The nanobody covered a mostly helical face of the flagellar biosynthesis protein FlgN, where leucine, isoleucine, valine and phenylalanine side chains lay among charged and polar ones. All structures and effects on binding described here were computed, not measured.

Target sequence: MNEFITVIEDLTELFQELIQIEQTKLEAVKKNRITYVEDCMNKEQAAILKLRGLERKRELCQEKLGFEGDTFQVILSKISGEEHIMLKGMFNTLSDHVRLFQEINDSARTMIEINLHKINTAINNSQDGTKKDKKQWGGQL

Starting nanobody: QLQLVESGGGLVQAGGSMRLSCAASRNIFFLTMGWHRQAPGKQRELVAKISLVGTSYADSVKGRFTISRDNTKNTVYLQMNSLKVEDTAVYYCAAYTLASSESYWGQGTQVTVSS

Predicted complex (target, then binder):
């Protein structure tokens, strides 16, 4: 149980970091600051590697506790008393962070696509055919 | 709100192949995505799922079905090979958030395998 609680706390902290990265990335895209967008993408990739590791740990912790494949709702239905109240609060906080991250990430992806379209249109009108920067922007999450 | 739209179902002969698609209205990279099916007179069952940590399959489809995703198109695929009559079902795309009991479902697509 303590190991599981630690993983949920670590996930919540990581999504808080991801939210900050996405907010910074969205602002950099709006201001056409390409170097800053690249820095955010690098930080995002590092955070995603951590996320995969923590998600694997969460799955293993749930397996040890007899919650293999269970959603948070199902886990809460199997736990009572003070642990239930604590975990419900922790799960709700993590859920809120995940939802907020996804909203900002979607906005950043949309803004990147809009900017790539504008760049492609300008390049095609000037007949300057290099596409490397478009590929870099369009290839992220 | 997340919307899921399945396509690619239809009629196929046993031994044949078919690919189902599920288009999502939002980024799916951080979601667990799954394919479920419901055969006539049976309960809905999980067929395959994909998440950040990997894929898993029902025993009845291992080696024949492959789940994959294209995050740039927000689309999940189910490649179905060596189809059997018992694979006949309505196939549903589902999405689950990491930390929520919320689940999202498509309307389903019919797959009919004839002998």
């Amino acid at each position: 149980m303590n190991e599981f609680i630690t993983v949920i706390e670590d996930l919540t902290e990581l999504f808080q970091e991801l939210i900050q990265i996405e907010q910074t990335k969205l602002e950099a895209v709006k201001k056409n600051r390409i170097t800053y967008v690249e820095d955010c993408m690098n930080k995002e990739q590092a955070a995603i590697l951590k996320l995969r590791g923590l998600e694997r740990k969460r799955e293993l912790c749930q397996e040890k506790l007899g919650f293999e494949g269970d959603t948070f709702q199902v886990i809460l239905s199997k736990i009572s008393g003070e642990e239930h109240i604590m975990l419900k609060g922790m799960f709700n906080t993590l859920s809120d962070h995940v939802r907020l991250f996804q909203e900002i990430n979607d906005s950043a992806r949309t803004m990147i696509e809009i900017n790539l379209h504008k760049i492609n249109t300008a390049i095609n009108n000037s007949q300057d055919g290099t596409k490397k920067d478009k590929k870099q922007w369009g290839g992220q999450l | 709100q997340l919307q899921l739209v399945e396509s690619g179902g239809g009629l196929v002969q046993a031994g044949g192949s078919m690919r189902l698609s599920c288009a999502a209205s939002r980024n799916i990279f951080f979601l667990t995505m799954g394919w479920h099916r419901q055969a006539p007179g049976k309960q809905r069952e999980l067929v395959a799922k994909i998440s950040l940590v990997g894929t898993s399959y029902a025993d009845s489809v291992k080696g024949r079905f492959t789940i994959s995703r294209d995050n740039t198109k927000n689309t999940v695929y189910l490649q179905m090979n060596s189809l059997k009559v018992e694979d006949t079902a309505v196939y549903y795309c589902a999405a689950y958030t990491l930390a929520s009991s919320e689940s999202y479902w498509g309307q389903g697509t019919q797959v009919t395998v004839s002998s």

Numbering is sequential along each chain, with no antibody scheme, and every replacement was in the binder.

The first variant, Ala99Glu, changed a CDR3 residue that rested against target Phe72, Leu94 and Ser95. Predicted binding was greatly reduced. No reliable complex emerged, probably because a long, charged side chain did not suit this largely nonpolar spot.

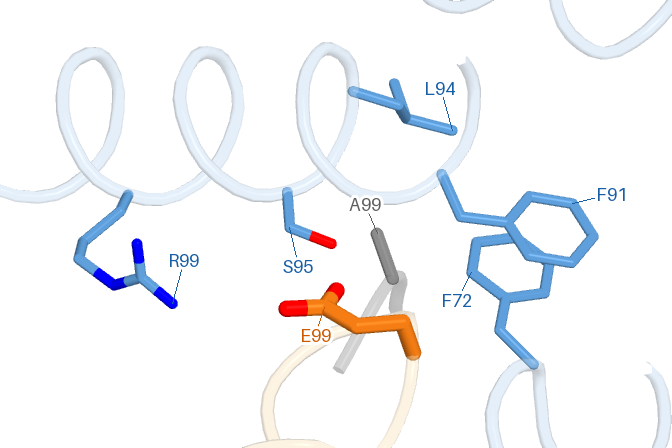
Ala99Glu near target Phe72, Leu94 and Ser95, with the old side chain gray, the new one orange and target residues blue. Each close-up shows one of several predicted models, with close polar atoms joined by dashes; only those that persist from model to model count as bonds in the text.

Phe30Tyr/Val53Gly/Ser101Gly altered all three loops. Phe30 lay against target Ile48, Leu51 and Phe101, Val53 met target Glu55, Arg56 and Glu59, and Ser101 grazed target Gln73. The combination was computed to be unfavorable. The binder could not be placed with confidence, and no single replacement could be blamed.

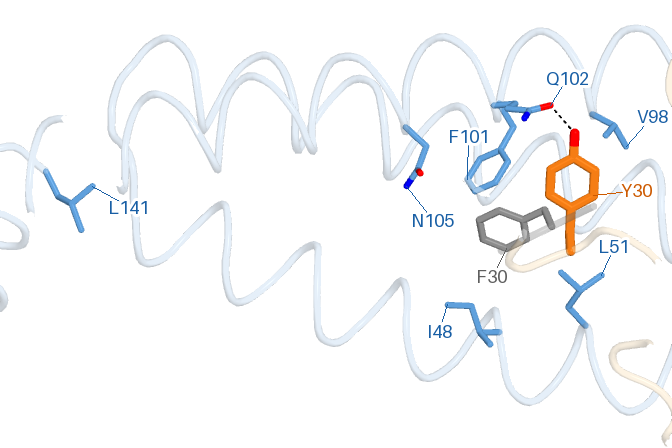
Phe30Tyr among target Ile48, Leu51 and Phe101.

Phe29Trp/Phe30Ala replaced two CDR1 rings, the first touching target Ile48 and Leu141, the second target Ile48, Leu51 and Phe101. This was predicted to weaken binding greatly. The variant had no dependable pose; alanine may have left nonpolar surface uncovered, or tryptophan may have been too bulky.

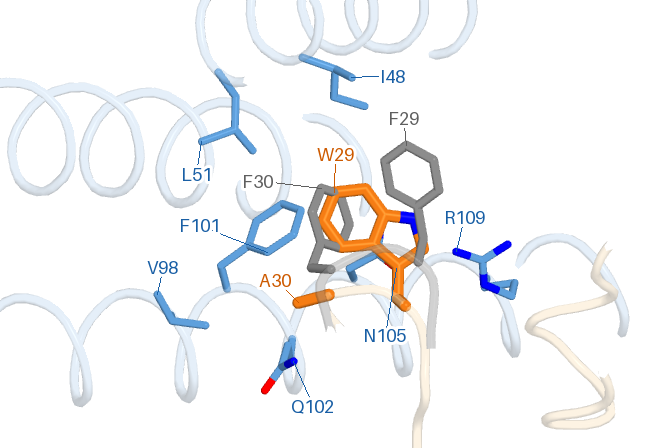
Phe29Trp/Phe30Ala beside target Ile48, Leu51 and Phe101.

Leu31Tyr/Val53Thr/Thr97Ser came next. Leu31 only brushed target Gln102, Val53 sat on target Glu55, Arg56 and Glu59, and Thr97 had no lasting contact. Predicted binding was improved, and this became the working design. Tyr31 packed against target Gln102, while Ser97 skimmed target Val98. Thr53 kept valine's contacts and added a hydrogen bond to target Glu59 and a backbone hydrogen bond with target Arg56. A hydroxyl on a valine-shaped side chain plausibly suited this charged patch, though the three effects were not separated.

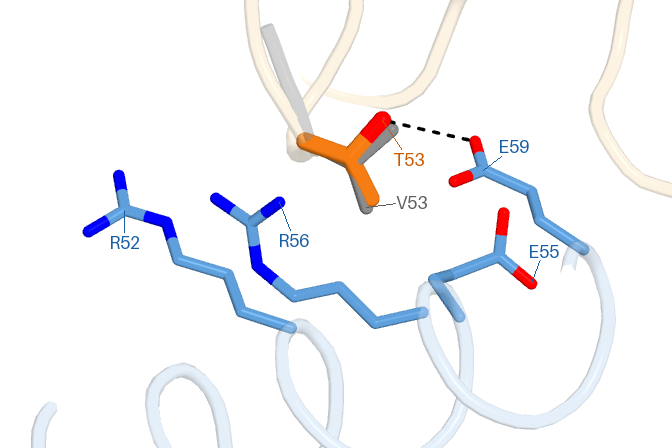
Val53Thr with target Glu55, Arg56 and Glu59.

Asn27Pro replaced a CDR1 amide that hydrogen-bonded to target Asn105 and Arg109. It was expected to hurt binding. Proline touched target Asp106 and Arg109 but made neither bond, which likely explained the cost.

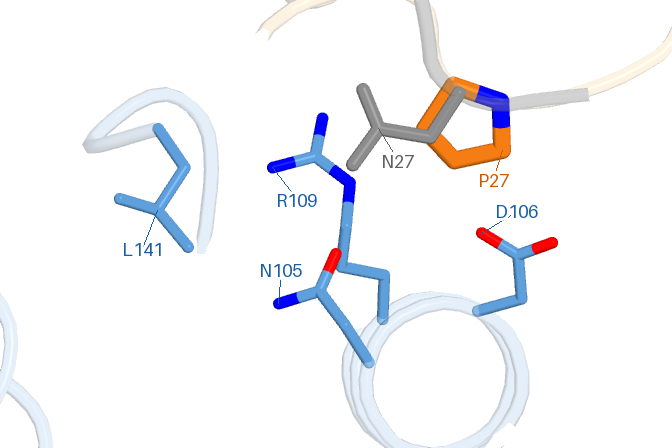
Asn27Pro near target Asn105, Asp106 and Arg109.

Phe30Tyr, now alone, added a hydroxyl to the ring lying among target Ile48, Leu51, Phe101 and Leu141. Predicted binding was essentially unchanged, and the working design kept phenylalanine. The pose shifted: tyrosine met target Phe15, Glu55 and Val98, hydrogen-bonding to the glutamate, while binder Phe29 took over target Leu51 and Phe101. Packing lost at binder Asn27, Tyr31 and Ala99 may have offset these gains.

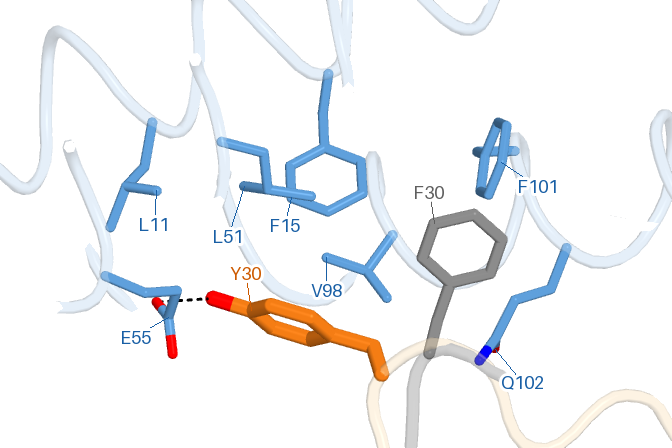
Phe30Tyr with target Phe15, Glu55 and Val98.

In Arg26Ile/Leu52Ile/Thr53Asn, the outgoing arginine lightly touched target Glu103 and Asp106, the leucine met target Leu51, and the threonine engaged target Glu55, Arg56 and Glu59. The set was computed to be strongly unfavorable. Ile26 grazed target Asp106, and Ile52 reached target Leu51 and Arg52. Asn53 kept only the hydrogen bond to target Glu59, and framework Asn74 lost its bond to target Arg109. Losing threonine's close fit was one plausible contributor.

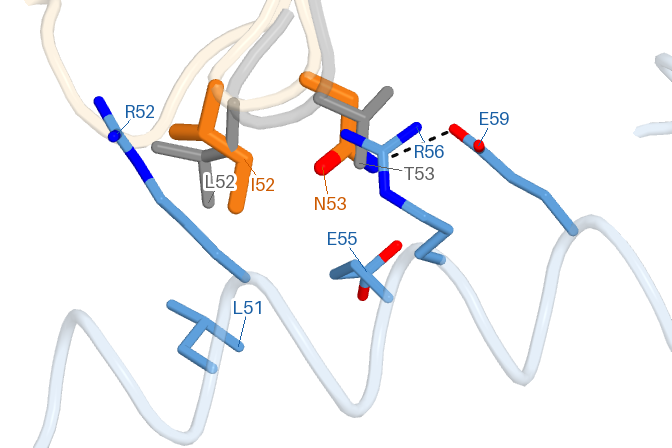
Thr53Asn and Leu52Ile along target Leu51, Arg52, Glu55, Arg56 and Glu59.

Met33Val shortened a CDR1 residue that had no persistent contact with the target. It was predicted to strengthen binding and joined the working design. Valine made no steady contact either, but CDR3 adjusted: Tyr96 met target Thr71, and Leu98 took over target Phe72 from Ala99 and gained a backbone hydrogen bond with target Ser95. The effect was presumably indirect, through the seating of the loops.

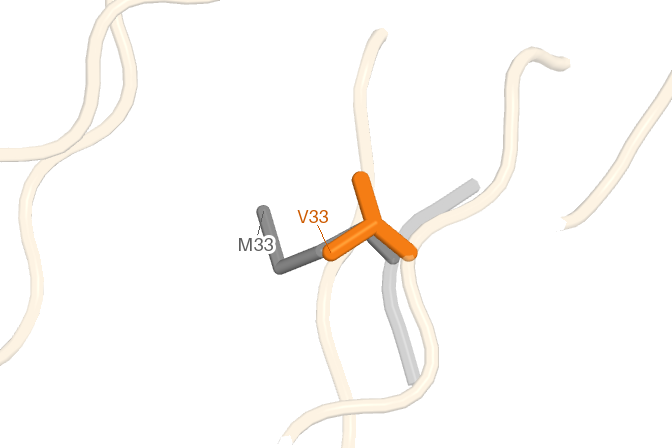
Met33Val, with no target residue close enough to be drawn.

Asn27Glu/Phe30Asn/Tyr96Thr replaced the amide bonded to target Asn105 and Arg109, the ring on target Ile48, Leu51 and Phe101, and the ring on target Thr71. Predicted binding was sharply reduced, and no convincing pose was found. A small polar residue on the nonpolar patch was a likely liability, although the other replacements could have contributed.

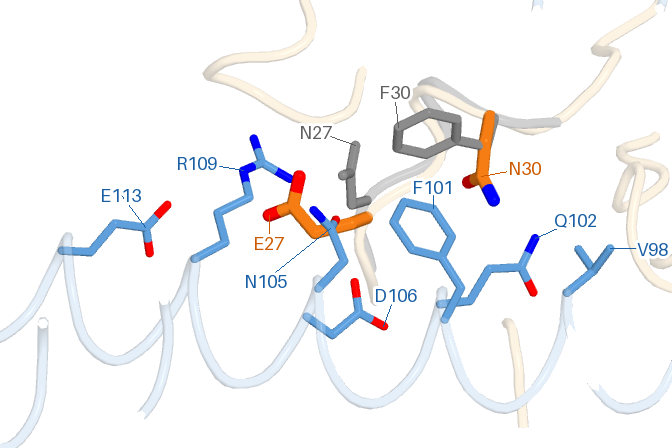
Phe30Asn and Asn27Glu, laid onto the earlier design's pose, near target Phe101, Asn105 and Arg109.

Leu98Phe enlarged a CDR3 residue that lay on target Phe72 and Val98 and shared a backbone hydrogen bond with target Ser95. The replacement was computed to be unfavorable. The ring met target Glu55, Arg58 and Phe72, while binder Ala99 traded its hold on target Arg99 for Phe72 and Ser95. Binder Ser97 lost a hydrogen bond it had by then formed with target Gln102. The extra bulk seemed to displace the loop.

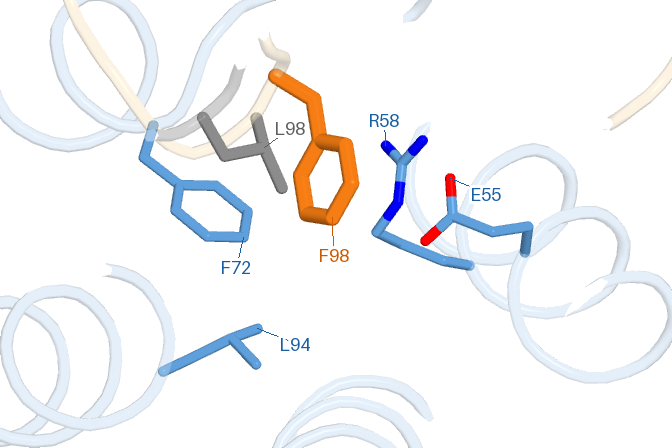
Leu98Phe, with the old binder laid onto the new pose, near target Glu55, Arg58 and Phe72.

Leu52Phe made the same exchange in CDR2, where leucine touched target Leu51 and Arg52, with a backbone hydrogen bond to the latter. This was predicted to weaken binding. Phenylalanine kept those contacts and added target Glu55, but binder Thr53 lost packing on target Glu59, and CDR3 lost hydrogen bonds to target Gln102 and Gln73. The ring apparently fitted at the expense of other positions.

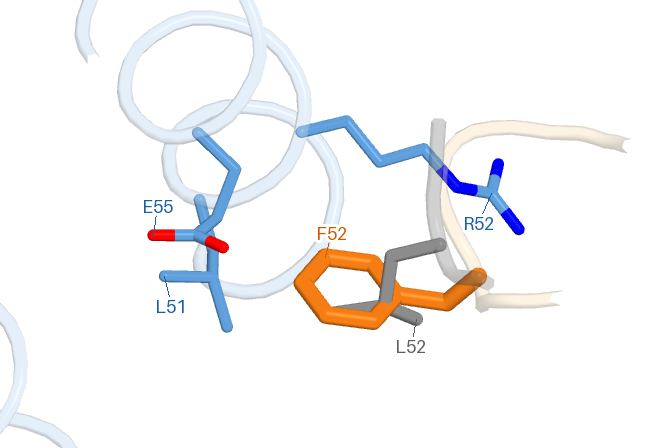
Leu52Phe against target Leu51, Arg52 and Glu55.

Tyr96Arg/Ser103Pro changed two CDR3 residues, the tyrosine resting on target Thr71 and the serine lacking a steady partner. The pair was expected to help binding and was carried forward. Arg96 still touched target Thr71, and Pro103 made no lasting contact. Binder Asn27 gained a backbone hydrogen bond with target Asp106, although framework Arg69 came near the like-charged target Arg52. Proline may have stiffened the loop, but the local contacts did not explain the gain.

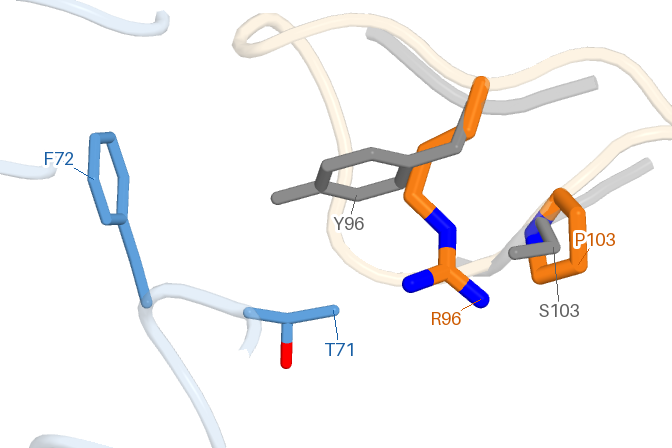
Tyr96Arg/Ser103Pro with target Thr71 and Phe72.

Tyr31Leu/Ser97Thr restored two starting residues around target Gln102, which tyrosine packed against and serine hydrogen-bonded. The reversal was computed to be highly unfavorable. Both new residues merely brushed that glutamine. CDR3 gained packing elsewhere, but binder Phe30 left target Leu141 and binder Leu52 left target Arg52. The loosened grip on the glutamine probably mattered.

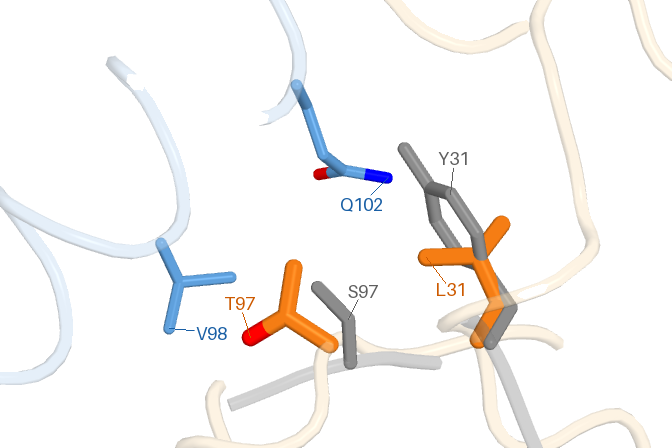
Tyr31Leu/Ser97Thr beside target Val98 and Gln102.

Ser97Thr alone added a methyl group to the serine bonded to target Gln102. Predicted binding was reduced, though less than with the pair. Threonine only skimmed target Val98 and Gln102, and binder Asn27 lost its bond with target Asp106. Branching may have kept the hydroxyl out of position, and the milder loss suggested that binder Tyr31 contributed in its own right.

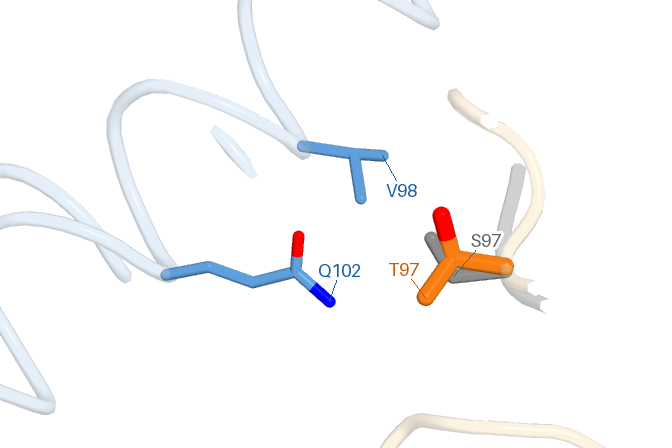
Ser97Thr beside target Val98 and Gln102.

Thr53Gly/Ser97Val removed two hydroxyls, bonded respectively to target Glu59 and Gln102. It was expected to hurt binding severely. Gly53 scarcely reached the charged patch threonine had covered, and Val97 lay against target Val98 and Gln102 without a hydrogen bond. New bonds from binder Ser51 to target Glu59 and from binder Arg96 to the backbone of target Gly69 apparently could not offset these losses and others in CDR1.

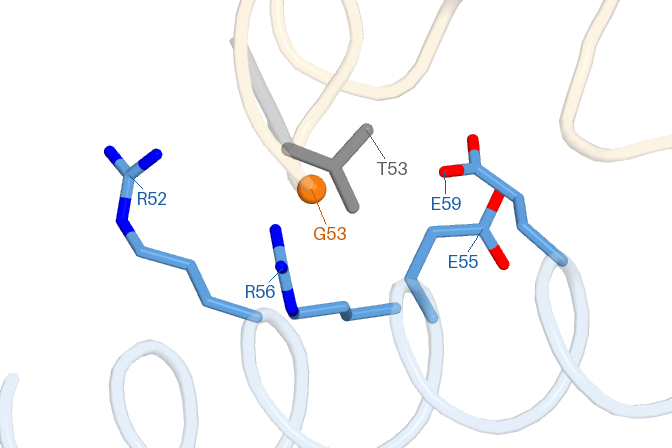
Thr53Gly facing target Arg52, Glu55, Arg56 and Glu59.

The best design carried Leu31Tyr/Met33Val/Val53Thr/Tyr96Arg/Thr97Ser/Ser103Pro. Its predicted binding was greatly improved over the start, and its interface was modelled with confidence.

Final sequence: QLQLVESGGGLVQAGGSMRLSCAASRNIFFYTVGWHRQAPGKQRELVAKISLTGTSYADSVKGRFTISRDNTKNTVYLQMNSLKVEDTAVYYCAARSLASSEPYWGQGTQVTVSS

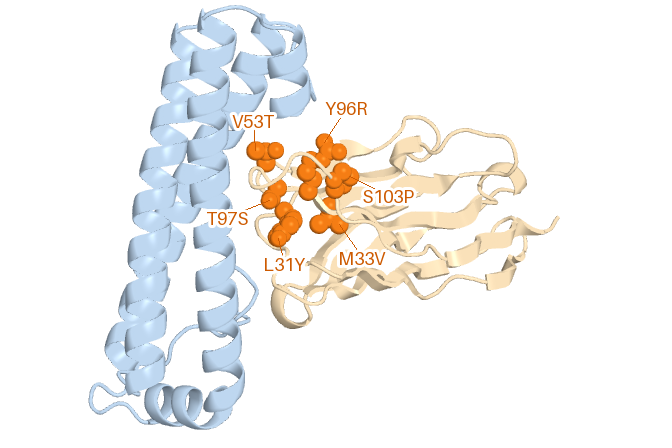
The final complex, with the target pale blue, the binder pale orange and side chains that differ from the start as orange spheres.

The predictions favored a nonpolar anchor surrounded by well-fitted polar contacts. In CDR1, Phe29 and Phe30 together covered target Ile48, Leu51, Phe101 and Leu141, while the Asn27 amide bonded to target Asn105 and Arg109. Target Gln102 was best served by an aromatic ring at binder position 31 and an unbranched hydroxyl at 97, and the charged patch around target Glu59 by threonine at 53. Leucine suited binder positions 52 and 98, and alanine 99. Val33 and the Arg96/Pro103 pair were also favored, perhaps for shaping the loops.

The predictions argued against proline at binder position 27, phenylalanine at 52 or 98, branching at 97 and glutamate at 99. Losing the ring at 30 or the threonine at 53 also looked costly, though these were only tried alongside other replacements.